Nanobody replacements against UPF0473 protein SP70585_0254

The target is UPF0473 protein SP70585_0254 from Streptococcus pneumoniae.

Target sequence: MSHDHNHDHEERELITLVDEQGNETLFEILLTIDGKEEFGKNYVLLVPVNAEEDEDGQVEIQAYSFIENEDGTEGELQPIPEDSEDEWNMIEEVFNSFMEE

Starting nanobody, numbered sequentially: QVQLQESGGGLVQAGGSLRLSCAASGYTEGIYTMGWYRQAPGKEREFVAAIKLDGITNYADSVKGRFTISRDNAKNTVYLQMNSLKPEDTAVYYCAATQRLSSQLDLYWGQGTQVTVSS

Structure prediction before any mutation:
Amino acid sequence: MSHDHNHDHEERELITLVDEQGNETLFEILLTIDGKEEFGKNYVLLVPVNAEEDEDGQVEIQAYSFIENEDGTEGELQPIPEDSEDEWNMIEEVFNSFMEE
Amino acid sequence: QVQLQESGGGLVQAGGSLRLSCAASGYTEGIYTMGWYRQAPGKEREFVAAIKLDGITNYADSVKGRFTISRDNAKNTVYLQMNSLKPEDTAVYYCAATQRLSSQLDLYWGQGTQVTVSS
Repeated sequence: MSHDHNHDHEERELITLVDEQGNETLFEILLTIDGKEEFGKNYVLLVPVNAEEDEDGQVEIQAYSFIENEDGTEGELQPIPEDSEDEWNMIEEVFNSFMEE
Repeated sequence: QVQLQESGGGLVQAGGSLRLSCAASGYTEGIYTMGWYRQAPGKEREFVAAIKLDGITNYADSVKGRFTISRDNAKNTVYLQMNSLKPEDTAVYYCAATQRLSSQLDLYWGQGTQVTVSS
């Protein structure tokens, strides 16, 4: 058998977040953003995996920042301040460009 | 909560025109991008056009020169003028909006309006 089928299925990258009450929620990673040059940090956009579909037409996309550790692993996710307009403008632009592909 | 209501779809002959409208309600200031996507049966939803709050527009290559997106910020309404329609433009057209809220982005979709272009 000499032909190659592409067996690379798109793997969902998943992450579990735990809130202050200990509740775990599973998220799919939609995309990551390299913001090191402009902001000194990276970003990740998340969507809940089992989000309810009963609210017609709404999807919540959460965004967090992180800094890579010296060993190349991802640092802890941090909230992005609401008033960091430059960061949010960049994130929204990247997300909208992602949606436009 | 933002709600999007599309109108203006229908049946049109090839070469004809349609104008779609999408009115947002429940909107507060902060909706930065509104746009249109379309989905034909058996295909993935694809981008058509978007317009930012500051008026900057973007179009899919397949519609450039034929479609024009515009926005009335006072009415929170986006329009898609579709000229020189082709059978390949047949699809359900969805309005979409992105609103920044606190520490998240909310993506809203309308329920869609059918556009059918007959040859």

All structures and outcomes here are computed rather than measured, so real binding may differ.

Step 1. Once Q104H and L105N are made in CDR3 of the starting nanobody, our first template, the predicted interaction is severely undermined. Originally, Gln104 rests against target Glu60, while Leu105 pairs its backbone with target Ile61 and lies against Glu92 and Phe95. The variant cannot be placed confidently, so its contacts are unknown and neither replacement can be blamed alone. The template stays.

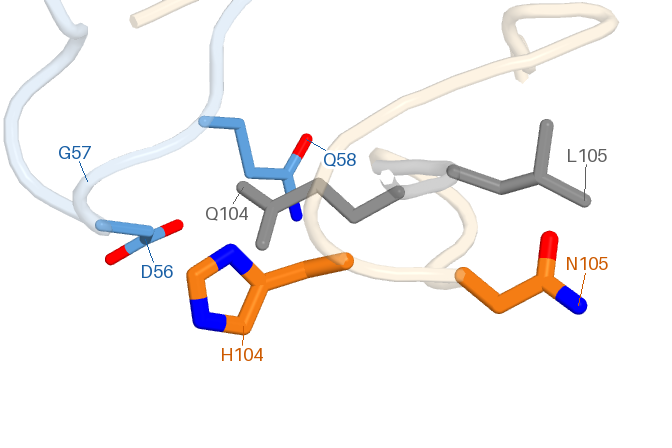
Q104H and L105N with target Asp56, Gly57 and Gln58, the old binder overlaid on the new pose, showing old side chains in gray, new ones in orange and target residues in blue. Throughout, dashed lines are the polar contacts of just the one model drawn; the discussion ignores those that don't recur across predictions.

Step 2. Here is the call for D106T: predicted binding is about flat. In CDR3, Asp106 sits near target Glu60, another negative charge, whereas neutral threonine leans on target Gln58. Lost contacts, including that of Leu105 with target Phe95, may offset any relief from repulsion. The template is unchanged.

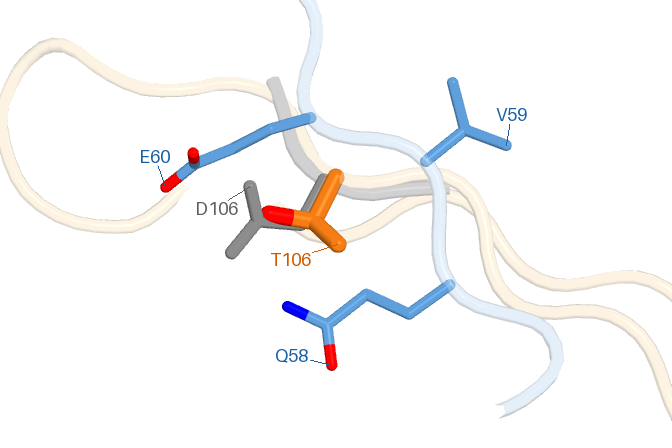
D106T with target Gln58, Val59 and Glu60.

Step 3. For Y32H, the prediction is essentially no change from the template. Either ring at this CDR1 position rests against target Glu92, suggesting that histidine simply does the same job. Tyr32 remains.

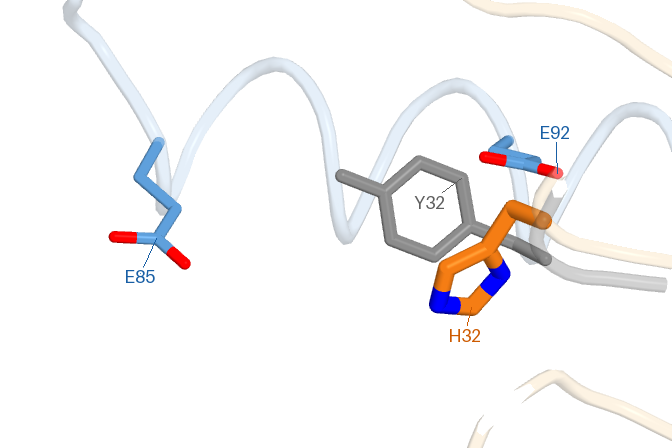
Y32H with target Glu85 and Glu92.

Step 4. S103G with D106T is a large gain for predicted binding. In CDR3, Ser103 only grazes the target, as does glycine, near target Glu82 and Trp88. Thr106 again removes a like charge and meets target Gln58. Nearby, Leu105 gains contact with target Ile61, and Leu107 with target Phe95. Since D106T alone is neutral, glycine appears to make the difference, at least alongside threonine, perhaps by letting the loop settle more closely. Both replacements enter the template.

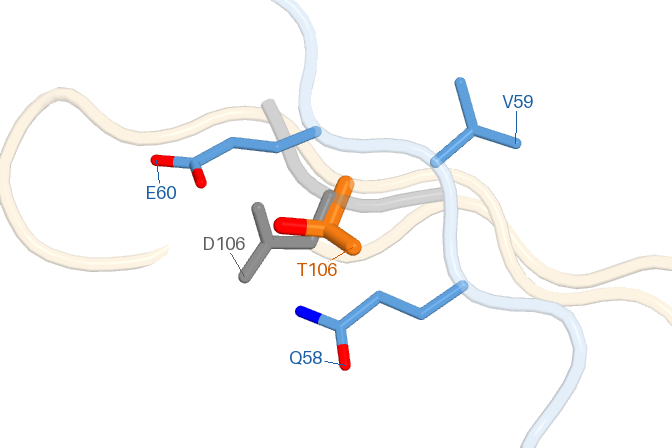
D106T with target Gln58, Val59 and Glu60.

Step 5. With Q104H, the modelled complex seems far more loosely bound. Gln104 hydrogen-bonds to target Glu60 and the backbone of Ile61, while histidine merely lies against target Glu60 and Gln62. Farther away, Thr98 loses its hydrogen bond to target Asn96. The rigid imidazole may fit poorly beside this target strand and disturb the wider interface. The template keeps Gln104.

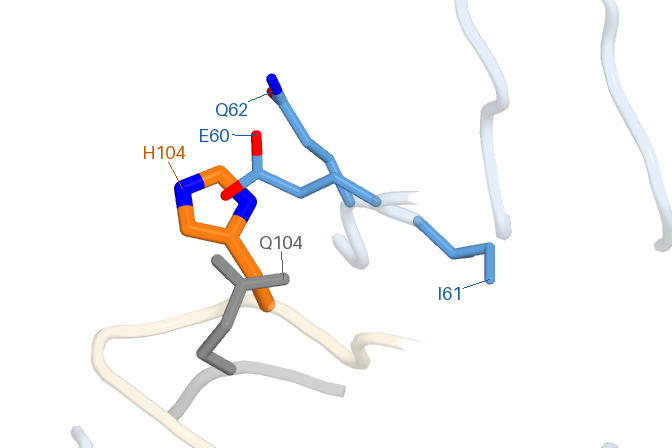
Q104H with target Glu60, Ile61 and Gln62.

Step 6. Once T98F is made, the computed interaction is greatly weakened. In CDR3, Thr98 touches target Phe95 and hydrogen-bonds to Asn96 on the same helix. Phenylalanine instead meets target Glu92 and Phe95, the pose shifts, and binder Thr33 also loses its hold on target Asn96. In this template, the ring seems to fit only by displacing the binder. Thr98 stays.

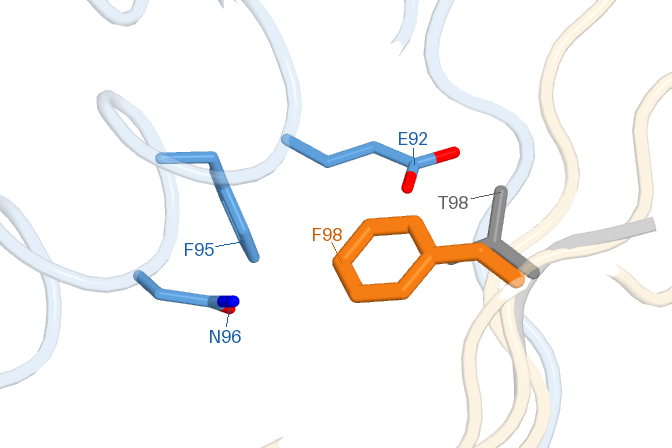
T98F with target Glu92, Phe95 and Asn96, the old binder overlaid on the new pose.

Step 7. The call for G103I is that predicted binding is down. Isoleucine presses against target Glu82 and Trp88, which glycine hardly reaches, but Leu105 loses contact with target Glu92, and framework Trp109 with target Met99. A branched side chain may restrict the loop at a cost that outweighs the added contact. Gly103 is retained.

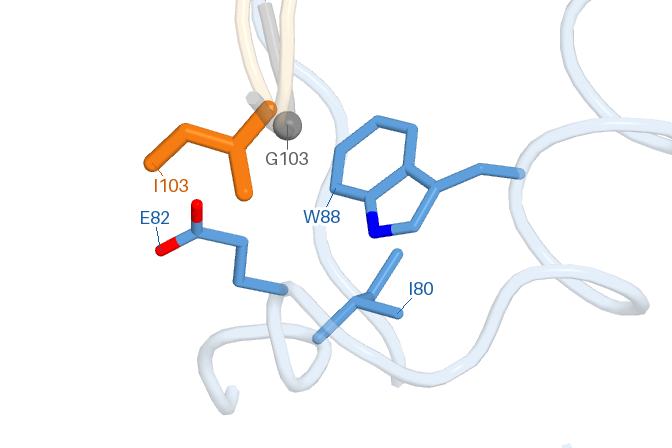
G103I with target Ile80, Glu82 and Trp88.

Step 8. For Q104N, the expected result is about level with the template. The shorter amide gives up glutamine's hydrogen bonds to target Glu60 and Ile61 and only brushes Glu60. Those bonds therefore look dispensable, which supports poor fit as the trouble with histidine. The template is unchanged.

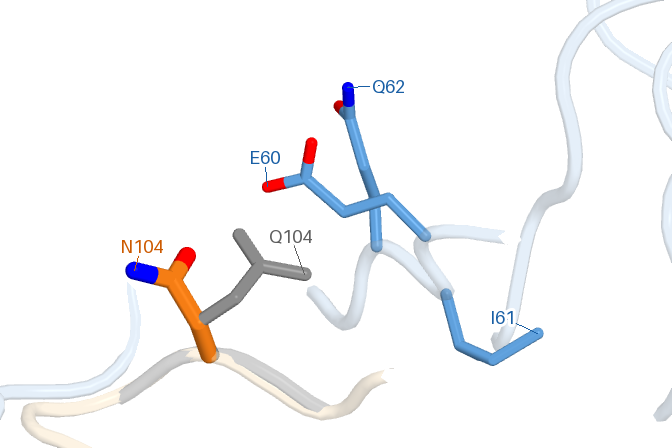
Q104N with target Glu60, Ile61 and Gln62.

Step 9. Y32N is a gain for predicted binding. Tyrosine only rests against target Glu92, whereas asparagine keeps that contact and adds a hydrogen bond. Its short amide probably presents a donor to this acidic residue better than either tyrosine or histidine does. Asn32 joins the template.

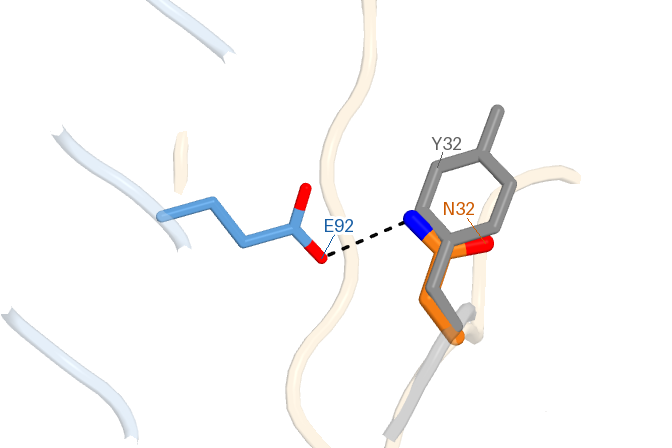
Y32N with target Glu92.

Step 10. With R100L and Q104P, both in CDR3, the modelled complex seems about as tightly bound. Leucine preserves arginine's packing against target Trp88 and Glu92 but loses the hydrogen bond to Asn89 and the salt bridge to Glu92. Proline touches target Glu60 without glutamine's hydrogen bond. These polar links may be nonessential, although new framework contacts with the target's N-terminus could be compensating. Neither replacement is kept.

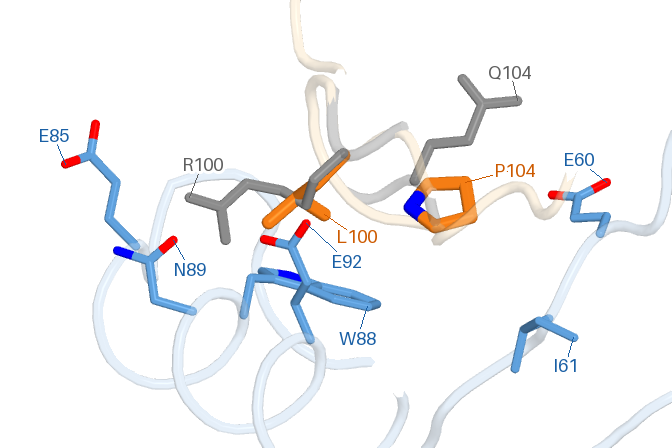
R100L and Q104P with target Glu60, Trp88, Asn89 and Glu92.

Step 11. Once T106M is made, the predicted interaction is roughly preserved. Methionine keeps threonine's contact with target Gln58 and extends to Glu60, while binder Gln104 loses its hydrogen bond to that glutamate. The longer side chain seems to trade contacts without net benefit, and Thr106 stays.

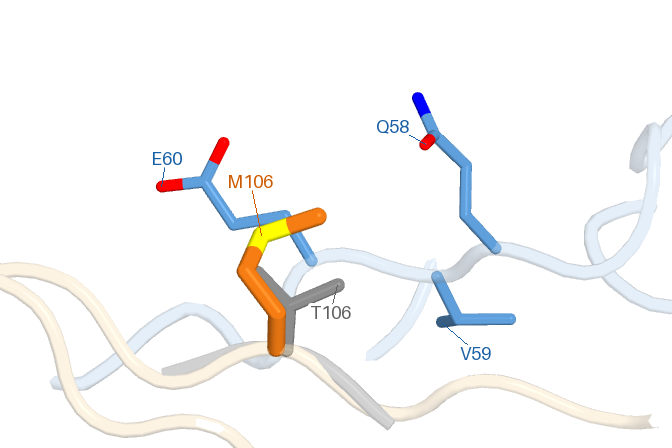
T106M with target Gln58, Val59 and Glu60.

Step 12. Here is the call for R100N: predicted binding is slightly up. Asparagine gives up arginine's salt bridge to target Glu92 and its packing against Trp88, but hydrogen-bonds to target Asn89, Glu92 and the backbone of Trp88. A compact amide may match this stretch of helix a little better than a long, flexible cation. Asn100 enters the template.

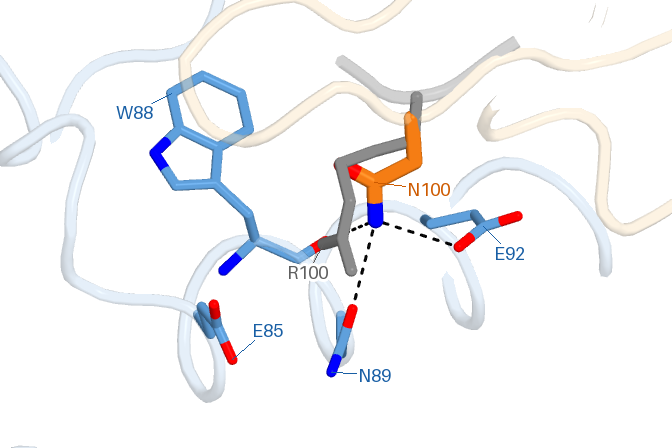
R100N with target Glu85, Trp88, Asn89 and Glu92.

Step 13. For T98Y with N100L, the prediction is no clear change from the template. Tyr98 loses threonine's hydrogen bond to target Asn96 but spreads across Phe95, Asn96 and Met99. Leu100 lies against target Trp88 and Glu92 without asparagine's hydrogen bonds. Added packing may balance the lost bonds. The contacts leave open why tyrosine is accommodated when phenylalanine is not, and binder positions 32 and 100 also differ between those variants. The template stands.

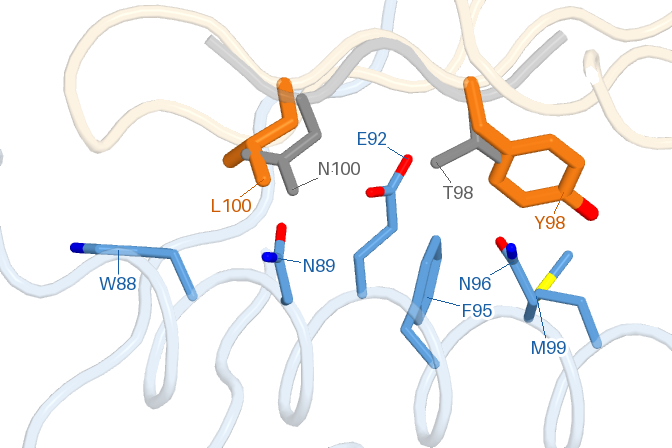
T98Y and N100L with target Trp88, Glu92, Phe95, Asn96 and Met99.

Step 14. S102N is expected to be binding-neutral. Serine at this CDR3 position only skims target Glu82, Glu85 and Trp88, and asparagine scarcely reaches Glu82. Neither appears to contribute much, and Ser102 remains.

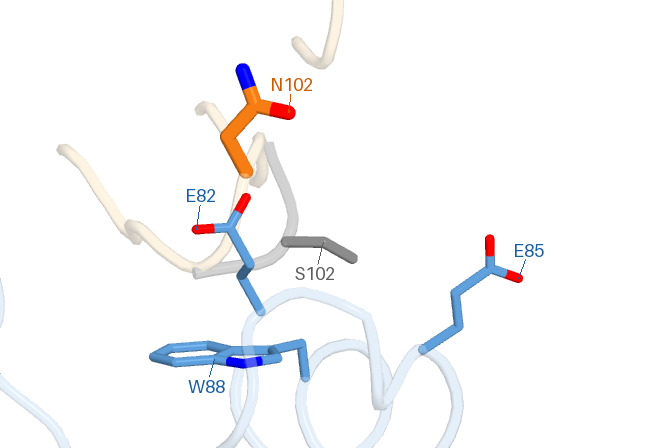
S102N with target Glu82, Glu85 and Trp88.

Step 15. With T106R, the computed complex seems just about as tightly bound. Like methionine, arginine retains contact with target Gln58 and adds Glu60. No salt bridge appears despite the opposite charges, which may explain the lack of benefit. The template keeps Thr106.

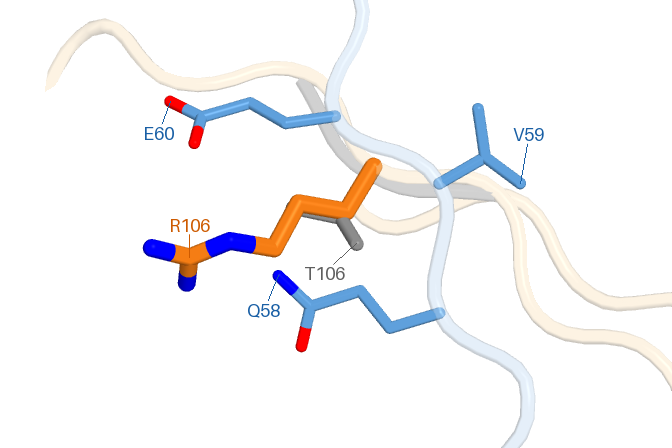
T106R with target Gln58, Val59 and Glu60.

Step 16. Once L105M is made, the predicted interaction remains much as in the template. Methionine keeps leucine's backbone pairing with target Ile61 and its contacts with Ile61, Glu92 and Phe95, and also reaches target Trp88 and Ile91. Meanwhile, Leu107 loses contact with target Phe95. Either hydrophobic side chain seems to suit this largely nonpolar patch, and Leu105 stays.

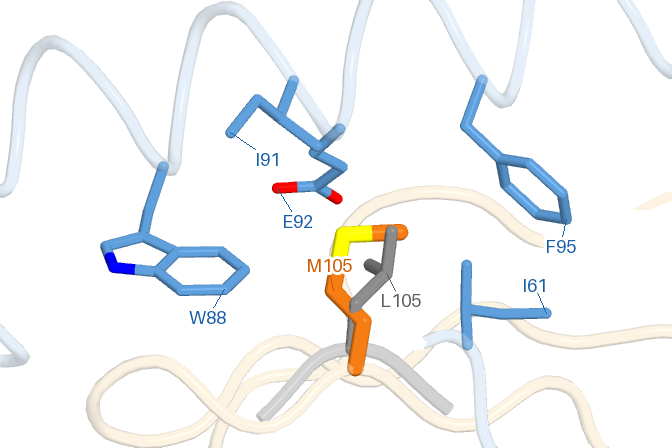
L105M with target Ile61, Trp88, Ile91, Glu92 and Phe95.

The best design is the template from step 12. It carries Y32N, R100N, S103G and D106T, has a confidently modelled interface, and is predicted to bind far better than the start.

Final sequence: QVQLQESGGGLVQAGGSLRLSCAASGYTEGINTMGWYRQAPGKEREFVAAIKLDGITNYADSVKGRFTISRDNAKNTVYLQMNSLKPEDTAVYYCAATQNLSGQLTLYWGQGTQVTVSS

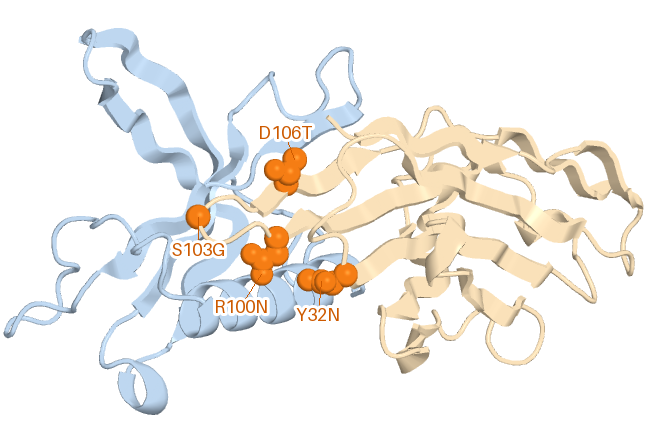
The whole final complex, with the target in pale blue, the binder in pale orange and side chains that differ from the start as orange spheres.

The predictions favor a binder that pairs with the target's strand and covers the neighboring helix. Binder Leu105, Leu107 and Trp109 form backbone hydrogen bonds with target Ile61, Val59 and Gly57, while their hydrophobic side chains cover target Phe95 and Met99. Methionine also serves at 105. Along the helix, compact polar side chains are favored: Asn32 and, more modestly, Asn100 at target Glu92, with Thr33 and Thr98 retained at target Asn96. Binder Lys52, never varied, adds a salt bridge to target Glu93.

Within CDR3, the predictions favor glycine at 103 together with a nonacidic residue at 106, where threonine, methionine and arginine perform alike. They disfavor isoleucine at 103, histidine at 104 and phenylalanine as a lone replacement at 98, and they give no reward for extra reach alone at 105 or 106.